User: How does this minibinder sit on its target, imidazole glycerol phosphate synthase subunit HisH from an Actinomycetes bacterium?

Target: MPDLDDSPIRDESNDETPIVAILDYISAQSSELAEALSATGADVYVTSNWAMCSSADGLIIPSHDSVFDVARELNLVRGAELIDSRLIASKSVLAIGHAFNLLFELDEKSKVNNEKFQQWPGASTAREDETILGWQKVKADENSKLFANIHDQEFFFENQLFVSQWVLDAQGPLTAPKVSWVRSTESFVATVENGPLIATQFLPEKSKSAGHTFLKNWVKSL

Starting binder: FTEEERKEIFEASREEAKKAAKEKGIKLSEKEVFRIIRYLFASGNGKVKTKEEFLELVKEYIEAL

The two are predicted to dock like this:
Amino acid sequence: MPDLDDSPIRDESNDETPIVAILDYISAQSSELAEALSATGADVYVTSNWAMCSSADGLIIPSHDSVFDVARELNLVRGAELIDSRLIASKSVLAIGHAFNLLFELDEKSKVNNEKFQQWPGASTAREDETILGWQKVKADENSKLFANIHDQEFFFENQLFVSQWVLDAQGPLTAPKVSWVRSTESFVATVENGPLIATQFLPEKSKSAGHTFLKNWVKSL
Amino acid sequence: FTEEERKEIFEASREEAKKAAKEKGIKLSEKEVFRIIRYLFASGNGKVKTKEEFLELVKEYIEAL
């Protein structure tokens, strides 16, 4: 019975500025992403400090050019354990770009055992002689709060791997993940929203106004 | 569920999942069990209110695999 007497707890702790950690697992610069996130009003830290990444309101796993390097460098900082620990605690994780691809099975040619990172069934696969580079329209789930005010807009993609099928079909008491798509001659998944785990193939920090709005919506969800 | 409740339910669910998998004759790695439980926490939110309901959801999900 205890319902909360007053408007619930979310009352205040929530007035504090959200803390967002961008995991610093490759020596690559995350300055553009950090700037975009700071503009949302969040307190942003680019760090590999485990305590900070574990306690932050949101954790971002940024992209890198090679999914192989992403997997290798994340292992060096115990990234899979960090992500899993946050997800059990219902703490948000946003995976971007090739970090999105790592959450699905990679083909055997990658020579990377990514089992520790996989969160959904399905595969990230290369397409013949093609890397998506450029602006693509994203068709979002109409109920997505992350796409509020940016439905049907274009976002910037720079990926070598694609998730071409979404295979989970939640029925009964389950709420299905919200999945958005690039619909083209050969469609692919653009984002998945599944509780605290959010993942996107596009690069929000390079997607101008639409991408900055996506990040602002995510920060508001923290 | 609170964070403390999530930890308790996670451990009980891990045991339920292994039992259900054994009864169905399939093997699930620790990571596969984690992914199922994490998915059910995320996707059952708001609809599953008690530990006992959650454990039943875990069992049912694995039986349907």

Expert: The structures and binding effects are computed, not measured, and may be mistaken. Binder helix 2 supplies most contacts: Lys31 forms a salt bridge with target Asp84, Phe34 rests on target Ile88, Arg38 hydrogen-bonds to target Gln119 and Asn194, and Tyr39 meets target Leu168. Helix 1 touches target Ile88 and Ala89, and helix 3 reaches target Leu174. Each mutant is built on and compared with the incumbent, the best design so far.

User: Does S43Q improve or worsen binding?

Expert: It improves predicted binding and becomes the incumbent. In helix 2, Gln43 loses serine's backbone-to-backbone bond with target Thr175 but still hydrogen-bonds to Thr175 and Asn194. Its longer side chain also packs against Asn194, which may help, though the whole pose shifts too.

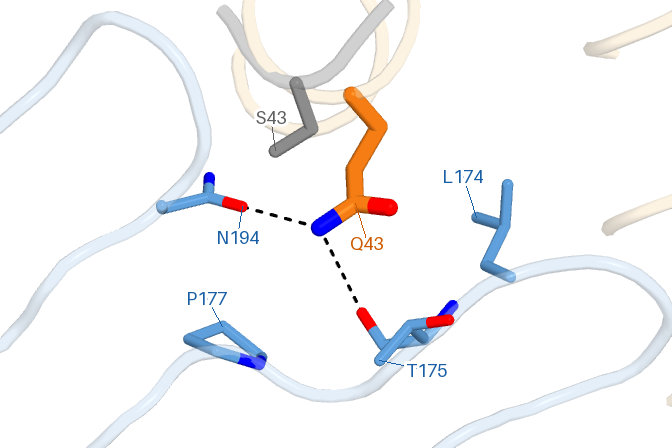
S43Q near target Leu174, Thr175 and Asn194, with the old side chain gray, the new orange and target residues blue. The close-ups each come from a single predicted structure, whose polar contacts are dashed; some don't hold up in repeat predictions, and the text doesn't count them.

User: F1W, R35W and A64N would impair recognition. True?

Expert: True, predicted recognition is greatly impaired. Binder Arg35 lies along target Gln118 through Pro121, where a rigid indole may fit poorly. The mutant has no reliable pose, however, so the cause is uncertain.

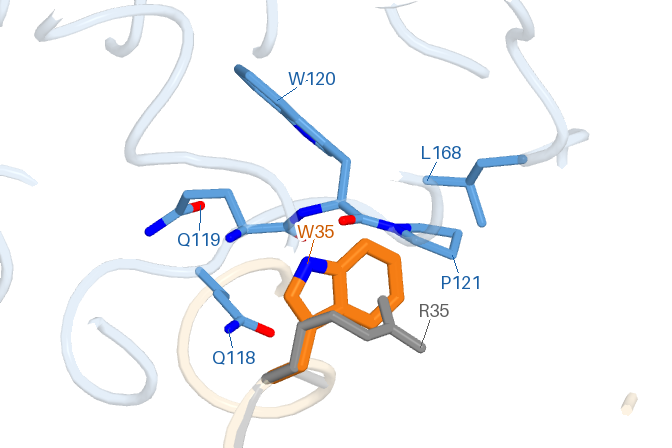
R35W overlaid on the earlier pose, beside target Gln118, Gln119, Trp120 and Pro121.

User: Do E3D, A42V and N45H sacrifice binding strength?

Expert: Yes, predicted strength falls sharply. The incumbent's Glu3 pairs with target Arg78, while its Ala42 and loop residue Asn45 touch target Pro196. The mutant cannot be placed with confidence, leaving no new contacts to explain the loss.

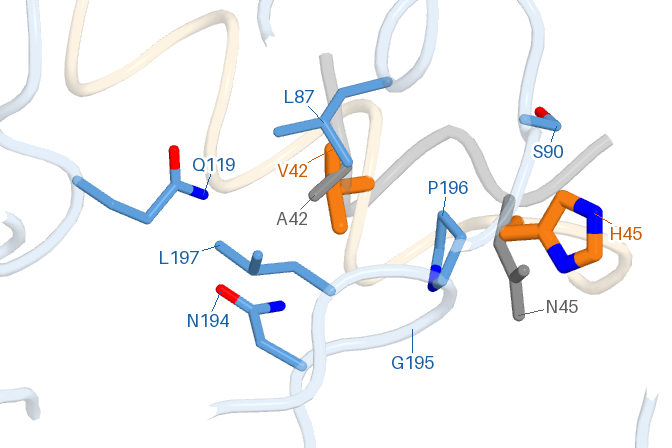
A42V and N45H near target Asn194, Gly195 and Pro196.

User: Do K7F, L40I and Q43G help or hurt?

Expert: They help predicted binding, and all three carry forward. Binder Ile40 packs against target Leu174, which leucine only grazed, while Gly43 gives up glutamine's hydrogen bonds and Phe7 finds no steady partner. Binder Glu3 gains hydrogen bonds to target Ser54 and Ser85. These and the closer hydrophobic packing may outweigh the loss.

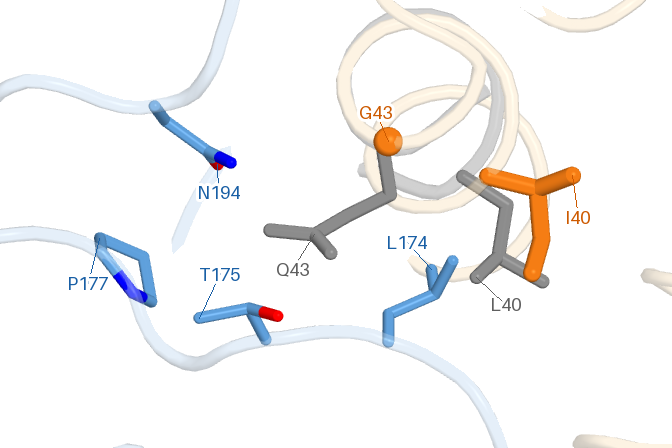
Q43G and L40I beside target Leu174, Thr175 and Asn194.

User: I40F, A42G and E60K would impair recognition. True?

Expert: True, and severely, in the prediction. Binder Phe40 reaches target Pro173 as well as Leu174, Gly42 trades packing on target Asn194 for a backbone bond to Gly195, and Lys60 has no steady contact. The pose shifts. A second consecutive substitution to glycine, beside Gly43, might destabilize helix 2, but its effect isn't isolated.

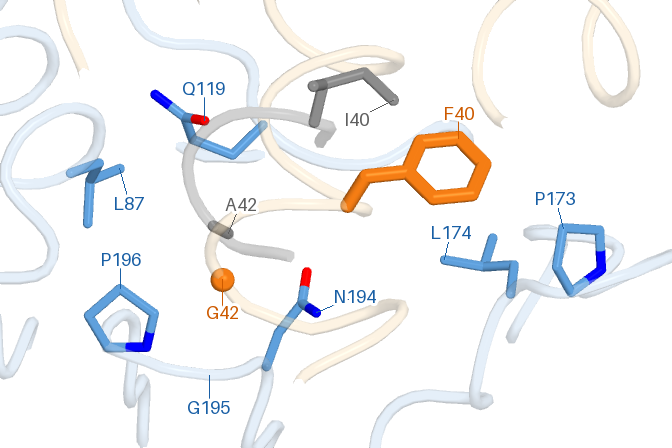
A42G and I40F near target Pro173, Leu174, Asn194 and Gly195.

User: Does L57I sacrifice strength?

Expert: Yes, a great deal of predicted strength. Leu57 in binder helix 3 rests on target Pro173, whereas isoleucine only brushes Pro173 and Leu174. Both are hydrophobic, so branching nearer the backbone probably spoils the fit.

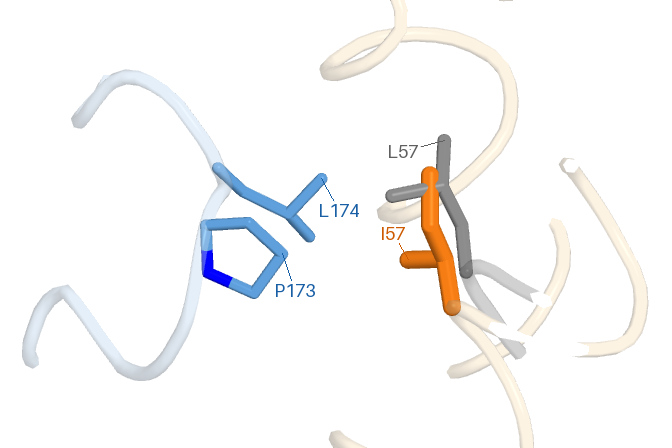
L57I beside target Pro173 and Leu174.

User: Is binding better or worse with E3D, G44L and N45H?

Expert: It is predicted to be much worse. Binder Asp3 keeps the hydrogen bonds to target Trp50, Ser54 and Ser85, Leu44 grazes target Leu174, and His45 settles against target Thr175. Binder Phe1 and Ile9 leave target Ile88, but the contacts don't clearly explain so large a drop.

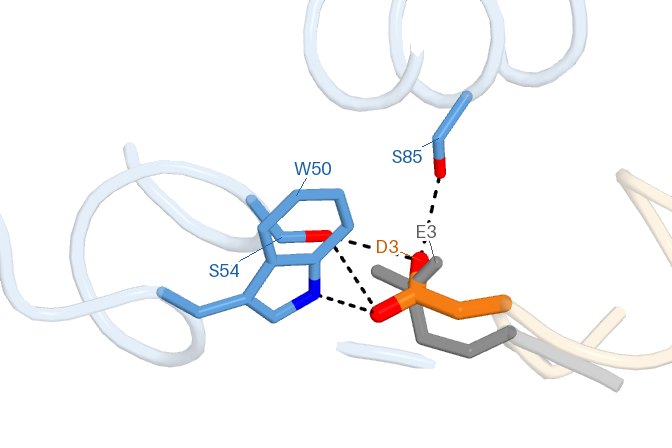
E3D with target Trp50, Ser54 and Ser85.

User: R35K, A42V and N45D would impair recognition. True?

Expert: Not true; predicted recognition stays about level, and the incumbent remains. Binder Lys35 still touches target Gln119 but loses arginine's salt bridge to Glu105 and hydrogen bond to Gln118. Binder Val42 adds contact with target Gly195, and Asp45 has no steady partner. Gains in the shifted pose may offset the losses.

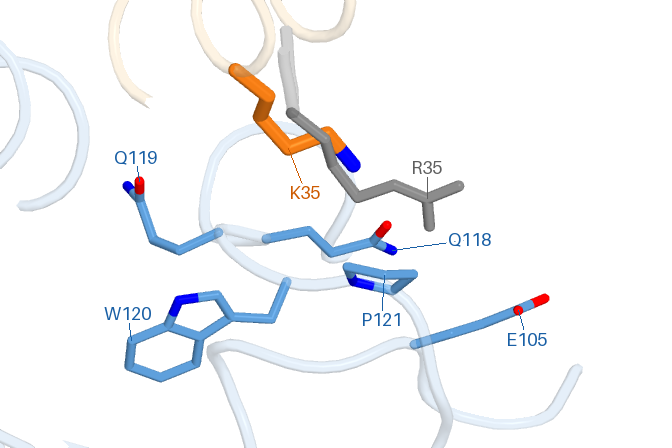
R35K near target Glu105, Gln118 and Gln119.

User: Do R38K, I40Y and F41A cost binding strength?

Expert: Yes, the computed loss is large. Binder Lys38 keeps the salt bridge to target Asp84 but drops hydrogen bonds to the backbone of Glu115 and Gln118, plausibly because it lacks arginine's broad array of donors. Binder Tyr40 and Ala41 keep their predecessors' partners, though alanine offers target Leu87 and Ile88 far less surface.

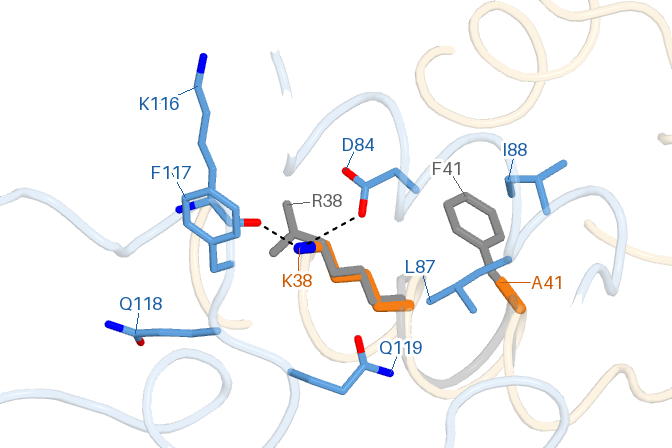
R38K and F41A near target Asp84, Leu87, Ile88 and Gln119.

User: Do E3K, Y39M and F41A improve or worsen binding?

Expert: They greatly worsen modelled binding. Binder Lys3 loses the hydrogen bonds to target Trp50, Ser54 and Ser85. Met39 only skims target Leu168 and Leu174, where tyrosine's ring packed, and Ala41 again keeps its partners with a smaller side chain. Any of these could contribute.

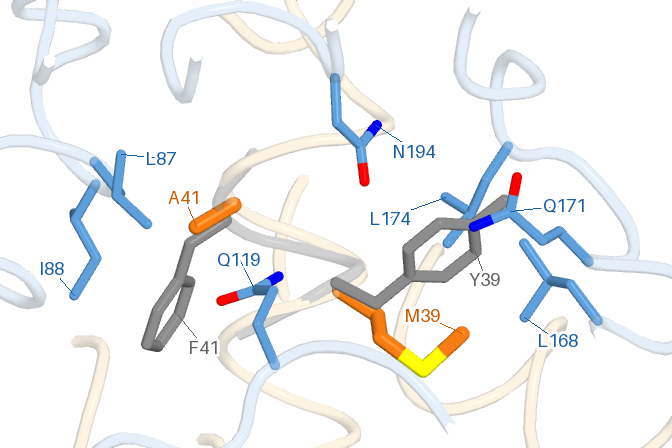
Y39M and F41A near target Leu87, Ile88, Leu168 and Leu174.

User: R6F would impair recognition. True?

Expert: True, a large decline is expected. Arg6 in binder helix 1 hydrogen-bonds to target Ser54 and Ser85. Phenylalanine still packs against target Ser85 and Ile88 but cannot make those bonds, and binder Glu3 loses its own bonds to both serines. This position seems to need polar groups as well as bulk.

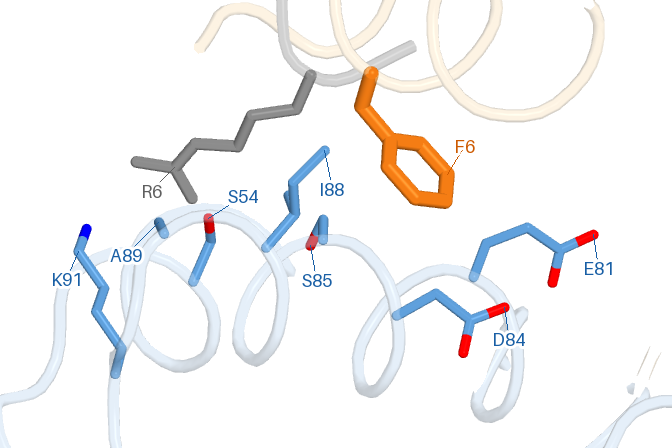
R6F beside target Ser54, Asp84, Ser85 and Ile88.

User: Do R6V, R38Q and Y39L sacrifice strength?

Expert: Yes, predicted strength drops steeply, and no dependable pose emerges. The binder gives up Arg6's hydrogen bonds, Arg38's charge beside target Asp84 and Tyr39's ring against target Leu168. Their effects can't be separated.

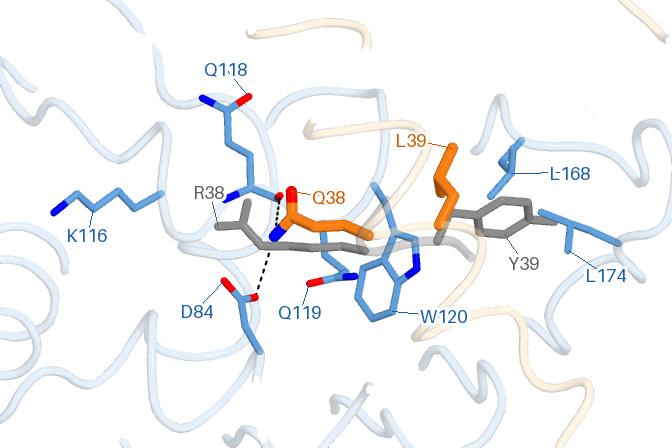
R38Q and Y39L near target Asp84, Gln119 and Leu168.

User: Do R6A, Y39D and F54M help or hurt?

Expert: They hurt predicted binding badly, and the pose shifts. Binder Ala6 only grazes target Ile88, and Met54 loses phenylalanine's contact with it. Binder Asp39 hydrogen-bonds to target Asn194 but leaves Leu168 and Pro177; a small charged group probably suits that hydrophobic patch poorly.

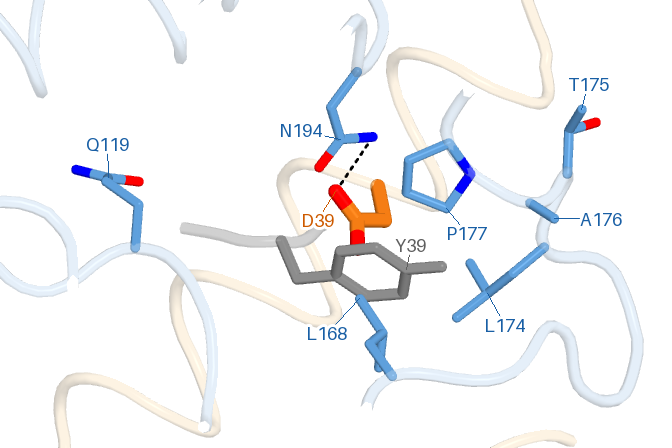
Y39D near target Leu168, Leu174, Pro177 and Asn194.

User: I26L, A42V and I62V would impair recognition. True?

Expert: Not true; predicted recognition improves, making this the incumbent. Binder Val42 extends alanine's packing on target Asn194 to Gly195, while Leu26 and Val62 have no steady target contact. The pose shifts, pairing binder Glu3 with target Lys91. Valine may help, but it also appears in a neutral mutant and a much poorer one, so it can't take sole credit.

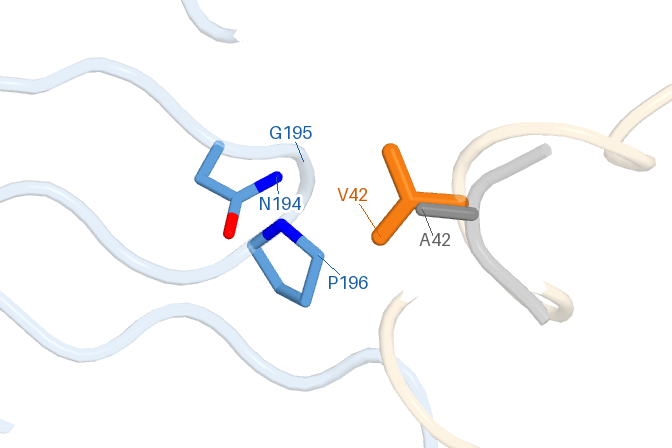
A42V beside target Asn194, Gly195 and Pro196, with the old binder overlaid on the new pose.

User: Do R35K, Y39H and N45H give up strength?

Expert: Yes, modelled binding is far weaker. Binder Lys35 slips off target Gln119. His39 gains a hydrogen bond to target Gln171 but loses tyrosine's bond to the Gln119 backbone and its packing on Trp120 and Leu174. In the shifted pose, a new bond from binder His45 to target Ser90 apparently can't compensate.

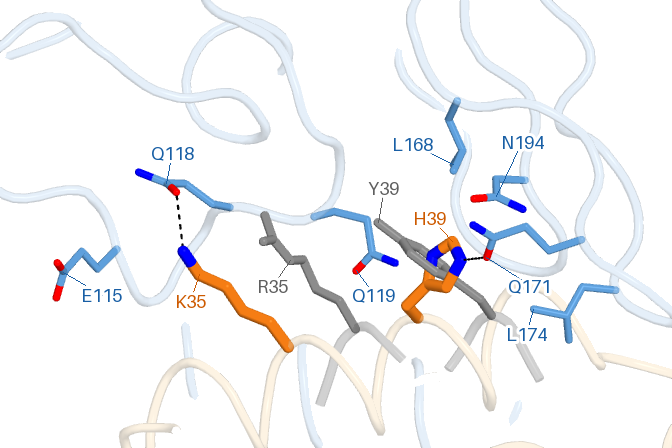
Y39H and R35K near target Gln119, Leu168, Gln171 and Leu174.

User: Does L28F improve or worsen binding?

Expert: It sharply worsens predicted binding. Neither side chain in this binder loop steadily touches the target, yet binder Arg6 loses its bond to the target Ile88 backbone, and Lys31 leaves target Gln118. The larger ring might disturb the binder's own packing, though the contacts don't establish that.

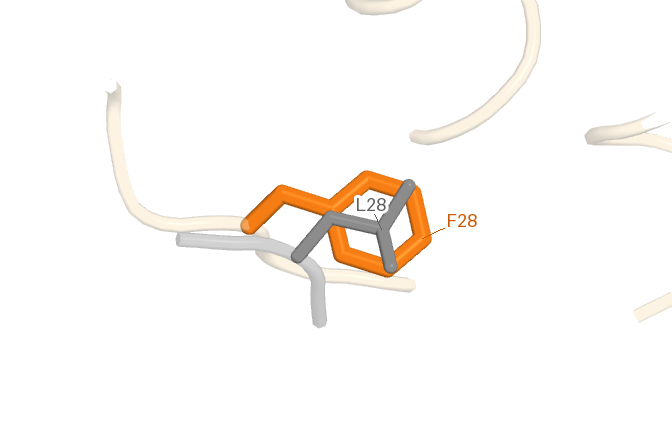
L28F, with no target residue close enough to draw.

User: Which design is best overall?

Expert: The incumbent carrying K7F, I26L, L40I, A42V, S43G and I62V, which is predicted to bind far better than the start.

Final binder: FTEEERFEIFEASREEAKKAAKEKGLKLSEKEVFRIIRYIFVGGNGKVKTKEEFLELVKEYVEAL

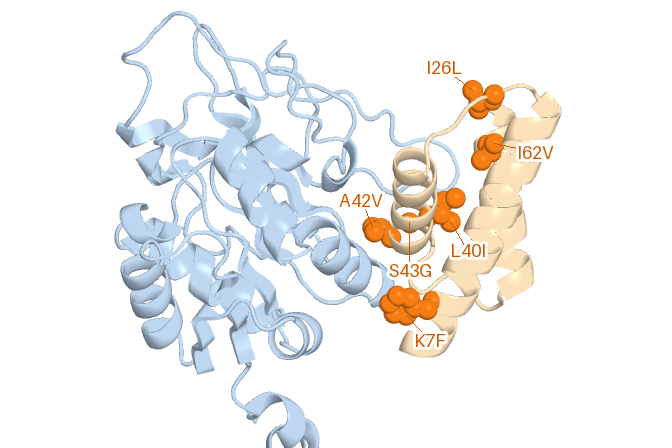
The final complex, with the target pale blue, the binder pale orange and substituted side chains as orange spheres.

User: What does this target want from a binder?

Expert: The predictions favor hydrophobic packing bordered by long polar side chains. Binder Phe7, Phe10 and Phe34 gather around target Ile88, flanked by salt bridges from Glu3 to target Lys91 and from Lys31 to target Asp84. Binder Arg6 hydrogen-bonds to the target Ile88 backbone, and Arg38 to target Gln119 and Asn194. The binder's aromatic Tyr39 covers target Trp120, Leu168 and Leu174, its compact Val42 meets Asn194 and Gly195, and its Leu57 and Tyr61 rest on Pro173 and Leu174.

The clearest things to avoid are phenylalanine at binder position 6 or 28 and isoleucine at 57, each costly alone. The predictions also favor keeping Arg38, Tyr39 and Phe41 and avoiding His45, though that evidence comes only from combined substitutions.